# Designing a nanobody against a Rieske domain-containing protein

The target is a Rieske domain-containing protein from Sphingobacteriaceae.

Target sequence: MKKTAVLAIGIFLLVSCAKEDSGVPDVYVNYRFLDVEYESKRDENGLFMVSGQGVAGLMIYRISSGNYVAFDRCSTVNPGQKCAVKAEEGSAFTVIDPCSGAKFSVIDGAPAKAPAKKALKKYNVSPAVGGGYTVIN

Starting nanobody, numbered sequentially along the chain: QVQLQESGGGLVQAGGSLRLSCVASGRIPDDARNVWFRQAPGKERKFVAAIHRDNELYAESVKGRFTISRDNAKNTVHLQMNSLKPEDTAVYYCHSFNLKGGLDYWGKGTQVTVSS

A model of the two together, with the target as the first chain:
Amino acid sequence: MKKTAVLAIGIFLLVSCAKEDSGVPDVYVNYRFLDVEYESKRDENGLFMVSGQGVAGLMIYRISSGNYVAFDRCSTVNPGQKCAVKAEEGSAFTVIDPCSGAKFSVIDGAPAKAPAKKALKKYNVSPAVGGGYTVIN
Amino acid sequence: QVQLQESGGGLVQAGGSLRLSCVASGRIPDDARNVWFRQAPGKERKFVAAIHRDNELYAESVKGRFTISRDNAKNTVHLQMNSLKPEDTAVYYCHSFNLKGGLDYWGKGTQVTVSS
Repeated sequence: MKKTAVLAIGIFLLVSCAKEDSGVPDVYVNYRFLDVEYESKRDENGLFMVSGQGVAGLMIYRISSGNYVAFDRCSTVNPGQKCAVKAEEGSAFTVIDPCSGAKFSVIDGAPAKAPAKKALKKYNVSPAVGGGYTVIN
Repeated sequence: QVQLQESGGGLVQAGGSLRLSCVASGRIPDDARNVWFRQAPGKERKFVAAIHRDNELYAESVKGRFTISRDNAKNTVHLQMNSLKPEDTAVYYCHSFNLKGGLDYWGKGTQVTVSS
């Protein structure tokens, strides 16, 4: 009982310091990928788009060797519409919500152009046992 | 092979300005992506600003105050930091990489301290 309470308190403090409310629903995500899969499927801007995961798909971007960020592609302008952000030709660091014209950073998911006001929903990416990485909600 | 070296950090009062430079010891491709990150004590490293060709991106917390630029002739990337706040206090790291080449270079960091 006491050990479990201490662990819960510690975990809560760490997690609560980094969270933002995007308005995008929480859904189950447990998606595994390898460096070679990322490299073969990313576009010219470093974006690896995964359909069928999360609310509107995943956007995976390699920040540095062994270090990836992942976001739900669901635009935060009107999350109920589930409009998926897309890559733009010539745009190295942003994705566009084609429904509203809003733009978001690929690096931290933050609003980059109106009417975006909330960041994209971010998922945790961590090394997987046996190799590769796991995207987890 | 290539080393990045940050300079221009230091102690400054709130409202002041600093200009950081990141100089590469060897050739960096013109198509490289150059990013500034910062890390405050006990915190995770966070994105600050990025440049690739004529594309620029800024973290919301620095937009309008910081400007990234690149001097290809001098193999240098700059971060002009204006209207500094105590919350800008951190070690600032420059990062350069090229998607096609898989190259990934980091500087050792430069301390920026903003006093109130």

All structures and outcomes here are computed predictions, not measurements.

## I51L/D104V

In the starting design, our first parent, I51 in CDR2 only grazes target F93. D104 in CDR3 rests against target S64 and hydrogen-bonds to the backbone of S65.

The variant is predicted to bind more weakly. L51 still grazes F93, and V104 keeps the S64 contact but loses the hydrogen bond, which its nonpolar side chain cannot make. Elsewhere, binder L57 and W106 lose contacts while R33, F47 and K63 gain some. The missing bond is a plausible cause, although the two changes cannot be separated.

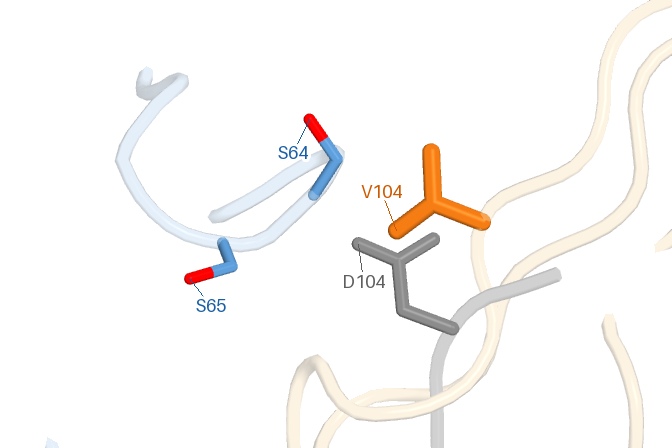
D104V beside target S64 and S65, with the old side chain in gray, the new one in orange and target residues in blue. The close-ups each come from a single predicted structure, whose polar contacts are dashed; only those that persist from model to model count as bonds in the text.

## L57E

Binder L57, in CDR2, lies against target F93, S105 and I107.

Computed binding goes down sharply. E57 retains only the contact with F93. Leucine suits the nonpolar surfaces of F93 and I107, whereas a carboxylate placed there probably gives up water without finding a polar partner in return.

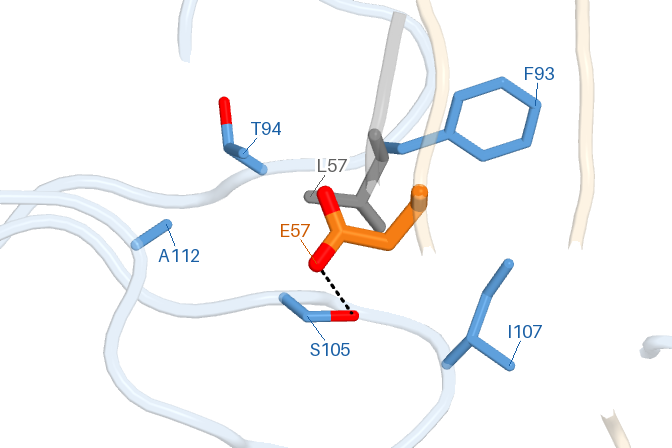
L57E with target F93, S105 and I107.

## R33N/N55D

Binder R33 in CDR1 touches target F93, and N55 in CDR2 sits against A92 and F93.

This pair comes out far behind in the prediction. N33 still reaches F93. D55 hydrogen-bonds to the backbone of target A92 but no longer nestles against either residue. Shortening the arginine, adding a negative charge near the aromatic ring, or both could be responsible.

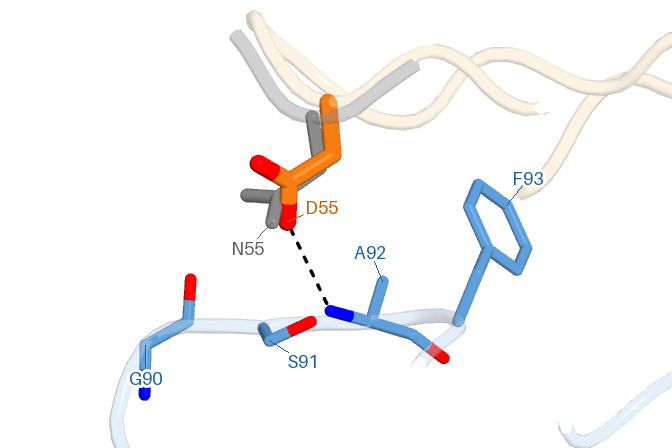
N55D near target S91, A92 and F93.

## R33K/D104E

Both changes preserve charge. Binder R33 contacts target F93, while D104 touches S64 and bonds to the S65 backbone.

The result is a predicted loss. K33 leaves F93 and hydrogen-bonds to target Y61 and the backbone of N45. E104 keeps the aspartate's interactions and adds contact and a further bond with S65. Extra hydrogen bonds need not help, perhaps because polar groups must shed water to form them.

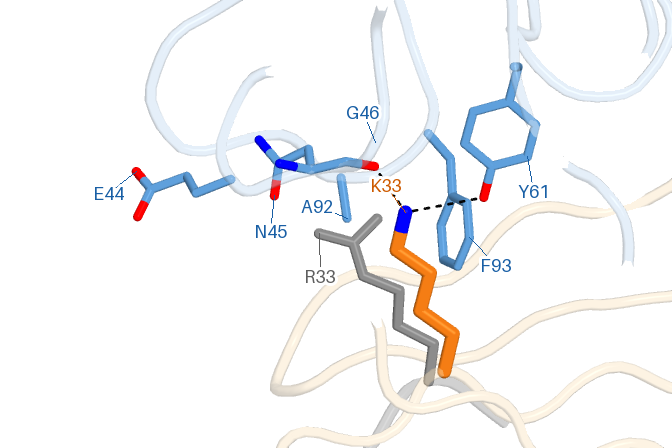
R33K among target N45, Y61 and F93.

## R53G/G102N

Neither binder R53 in CDR2 nor G102 in CDR3 has a persistent contact with the target.

The variant is predicted to bind more tightly and becomes the parent. The new residues also stay clear of the target, but binder F97 now meets target Y61 and I63. Glycine allows backbone angles that most residues disfavor, so adding or removing one may reshape a loop. Any such effect is indirect and cannot be assigned to either change alone.

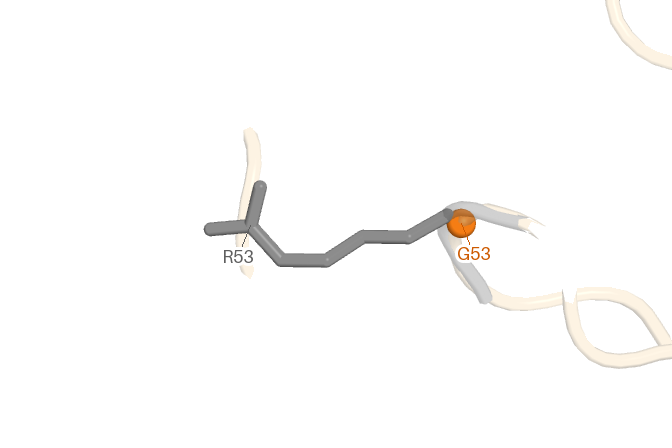
R53G, with no target residue near enough to draw.

## L99M/D104R

In the new parent, CDR3 residue L99 touches target N45 and G46, and its backbone hydrogen-bonds to R42 and R62. Binder D104 lies against S64 and S65 and bonds to the S65 backbone.

The prediction shows a large loss. M99 adds contact with target Y61 but drops the bond to R42, while R104 preserves the aspartate's contacts and binder R33 gains a bond to N45. The lost bond or the charge reversal at 104 may matter, but these modest shifts do not readily explain so large a fall.

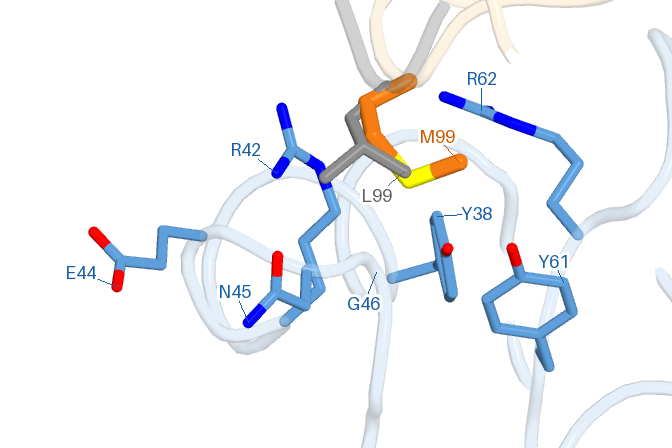
L99M with target R42, N45, G46, Y61 and R62.

## L57T

Binder L57 contacts target F93 and S105 in this parent.

The variant ranks far lower. T57 keeps F93 but trades S105 for T94. Farther away, binder L99 touches target R42 without its former backbone bond, and binder K63 gains a bond to the A112 backbone. Threonine is shorter and more polar than leucine. Together with L57E, this suggests that the site needs leucine's nonpolar bulk.

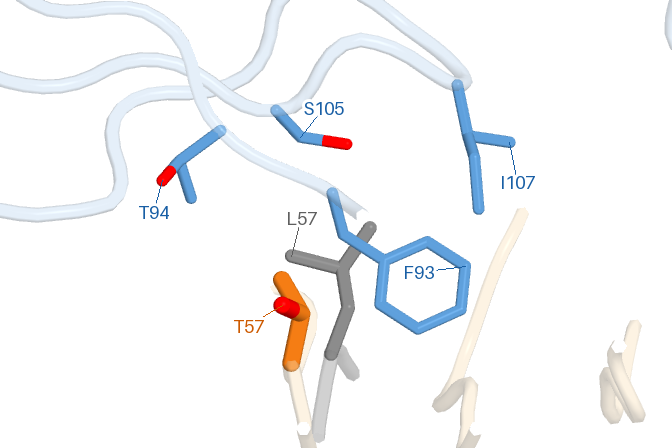
L57T beside target F93, T94 and S105.

## R33K/K100L

Binder R33 rests on target F93, and K100 in CDR3 only brushes E39, R42 and R62.

Computed binding falls steeply. K33 stays on F93 and bonds to target Y61 and the N45 backbone. L100 remains as peripheral as the lysine was, and binder L99 loses contact with G46. This pair alone cannot tell us which change is costly.

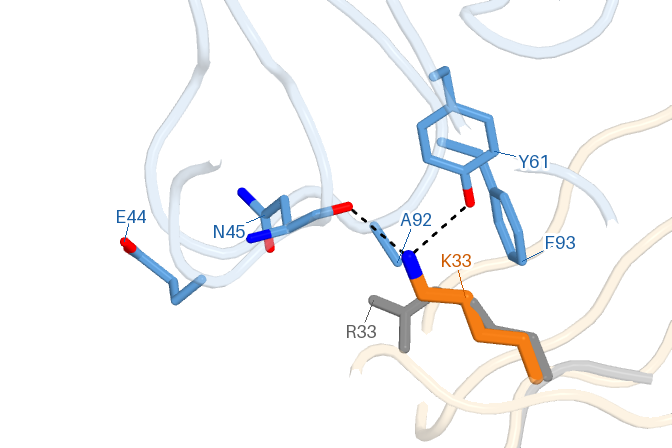
R33K near target N45, Y61 and F93.

## R33K

Here binder R33, which lies against target F93, becomes lysine with no accompanying change.

The variant is predicted to bind much more weakly, so R33K is enough for a large loss in this parent. K33 again touches F93 and bonds to Y61 and the N45 backbone, and these contacts do not explain the outcome. One possibility is that arginine's flat guanidinium group fits beside the aromatic ring in a way that lysine's amine cannot.

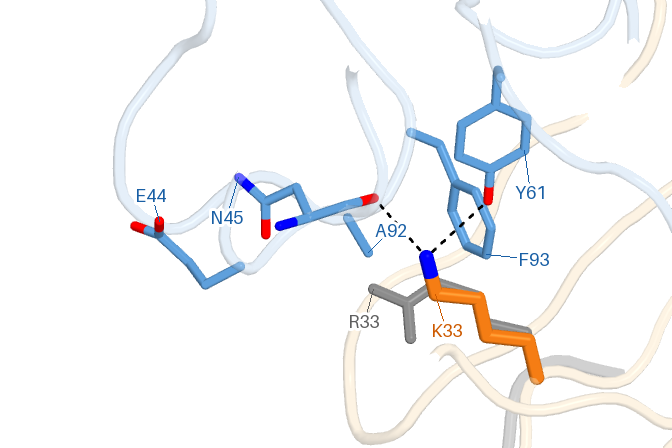
R33K as a single change, with target N45, Y61 and F93.

## R33Y

Tyrosine replaces binder R33 at its contact with target F93.

This variant falls far behind in the prediction, and its placement on the target is too uncertain to read contacts from. An aromatic partner for F93 sounds reasonable, but a rigid ring may not fit where a flexible arginine does. The results with asparagine, lysine and tyrosine all fit a preference for arginine's combination of reach and shape.

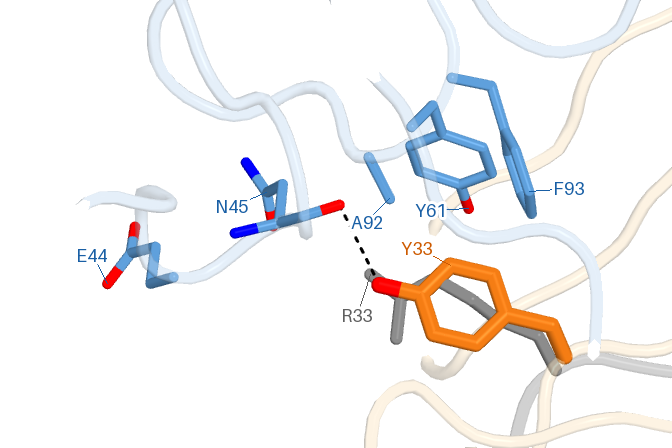
R33Y with target N45, Y61 and F93.

## G101F

Binder G101, in CDR3, makes only glancing contact with target R62.

Computed binding is essentially unchanged, and the parent is retained. F101 finds no lasting partner. Binder R33 gains contact with target Y61 and bonds to the backbones of R62 and I63. Meanwhile, binder H95 loses its bond to the I63 backbone, F97 leaves Y61, and L99 loses its bond to R42. These gains and losses may roughly cancel.

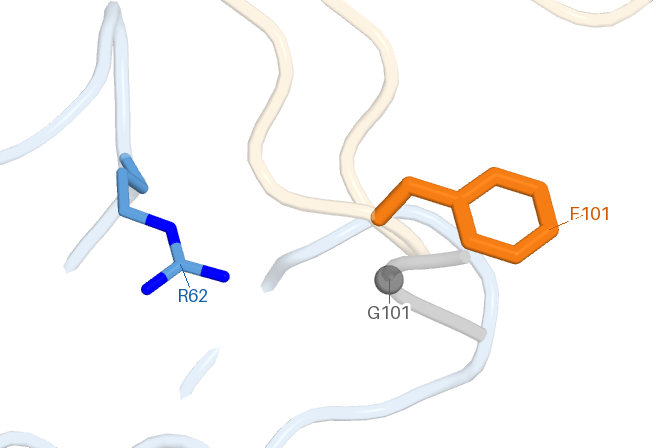
G101F near target R62.

## L57F/L99Y

Two binder leucines become aromatic. L57 touches target F93 and S105, while L99 touches N45 and G46 and bonds through its backbone to R42 and R62.

The predicted loss is large, and no reliable binding arrangement emerges. Either ring might crowd a space that accommodates leucine, but we can neither locate a clash nor single out one change.

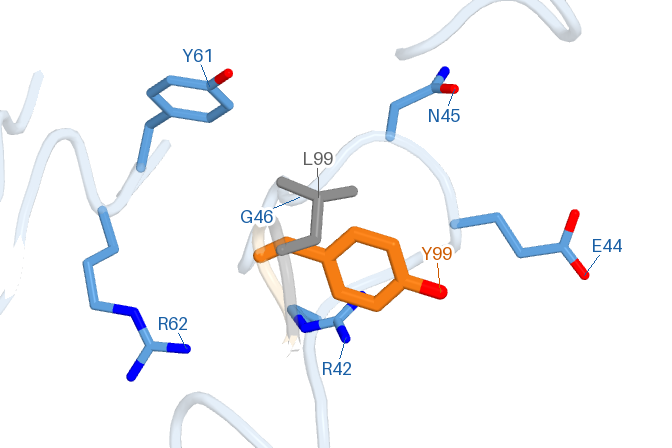
L99Y laid onto the parent's pose, with target R42, N45, G46 and R62.

## E56R/D104E

Binder E56 in CDR2 has no consistent target contact. D104 sits against target S64 and S65 and bonds to the S65 backbone.

The variant ranks lower. R56 just reaches F93, E104 reproduces the aspartate's contacts, and binder F97 loses touch with Y61. The contacts offer little explanation. Every variant that replaces D104 falls behind, but each carries a second change, so the case for aspartate is only suggestive.

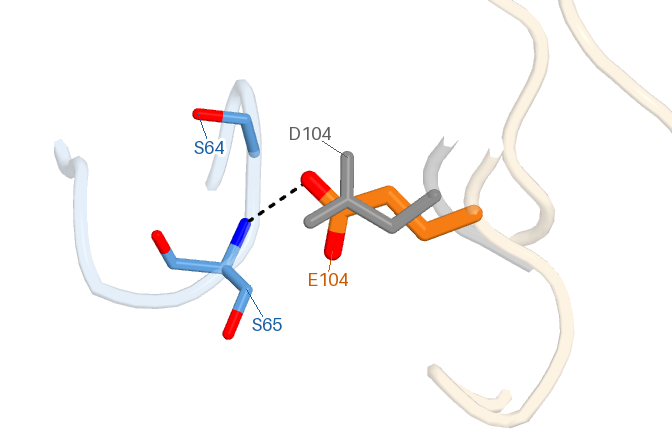
D104E beside target S64 and S65.

## H52K/G101L

Binder H52 in CDR2 lies against target A92 and F93, and G101 skims R62.

Computed binding goes up, and this variant becomes the parent. K52 keeps both of the histidine's contacts and hydrogen-bonds to target N45, while L101 has no stable partner. Binder R33 now touches I63 and bonds to the R62 and I63 backbones. Binder N55 and H95 lose bonds to the backbones of G90 and I63, respectively, and F97 leaves Y61.

Lysine's long chain can cover nonpolar surface while its tip reaches a polar group, which may help here. G101F produces a similar shift at R33 without a gain, hinting that K52 contributes, though it is never tested alone.

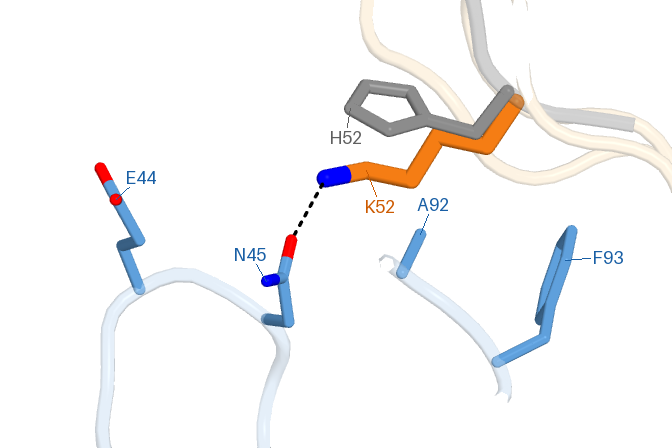
H52K with target N45, A92 and F93.

## N98H

Binder N98, in CDR3, makes no sustained contact with the target.

The variant comes out ahead in the prediction and is carried forward. H98 has no steady partner either. Binder D104 gains a hydrogen bond to target S65 and framework W106 meets S64, while L99 leaves N45 and G46 and N102 loses a bond to R62. The histidine probably acts indirectly, by altering how CDR3 settles against the target.

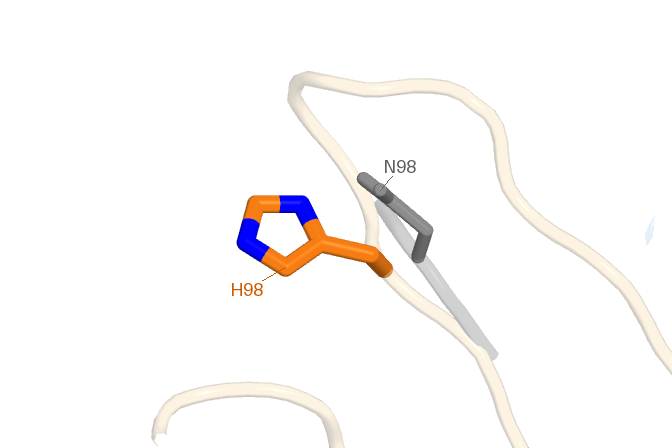
N98H, with no target residue within drawing range.

## The final design

The best design combines H52K, R53G, N98H, G101L and G102N. It is predicted to bind much more tightly than the start, with a confidently modelled interface.

Final sequence: QVQLQESGGGLVQAGGSLRLSCVASGRIPDDARNVWFRQAPGKERKFVAAIKGDNELYAESVKGRFTISRDNAKNTVHLQMNSLKPEDTAVYYCHSFHLKLNLDYWGKGTQVTVSS

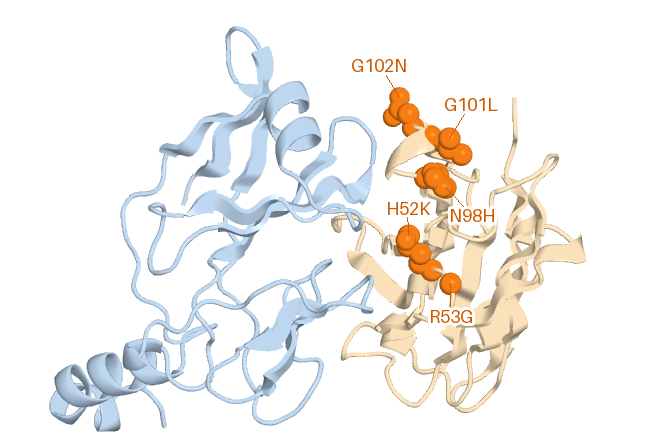
The whole final complex, with the target in pale blue, the binder in pale orange and side chains that differ from the start as orange spheres.

## What this target wants from a binder

The predictions favor close coverage of target F93, which is surrounded by binder R33, A50, K52, N55 and L57. Arginine at 33 and leucine at 57 have the clearest support. R33 also engages target Y61 and the backbones of R62 and I63, while L57 extends to S105 and I107. Lysine at 52 and asparagine at 55 suit the edge near A92, although their evidence comes from paired changes, and the K52 bond to N45 is absent from the final model.

A second patch runs along target R62 to S65. Binder F97 covers R62 and S64, H95 and W106 also meet S64, and D104 supplies a short polar side chain that hydrogen-bonds to S65. Nearby, L99 rests on target R42. Framework F37 and F47 provide aromatic surfaces for target I63 and I107, though neither is varied here.

The predictions argue against lysine or tyrosine at 33 and glutamate or threonine at 57, and more tentatively against replacing N55, L99 or D104. They favor keeping these contacts while exploring loop positions such as 53, 98, 101 and 102, which can influence the interface with little direct contact. An added hydrogen bond is not in itself a sign of tighter predicted binding.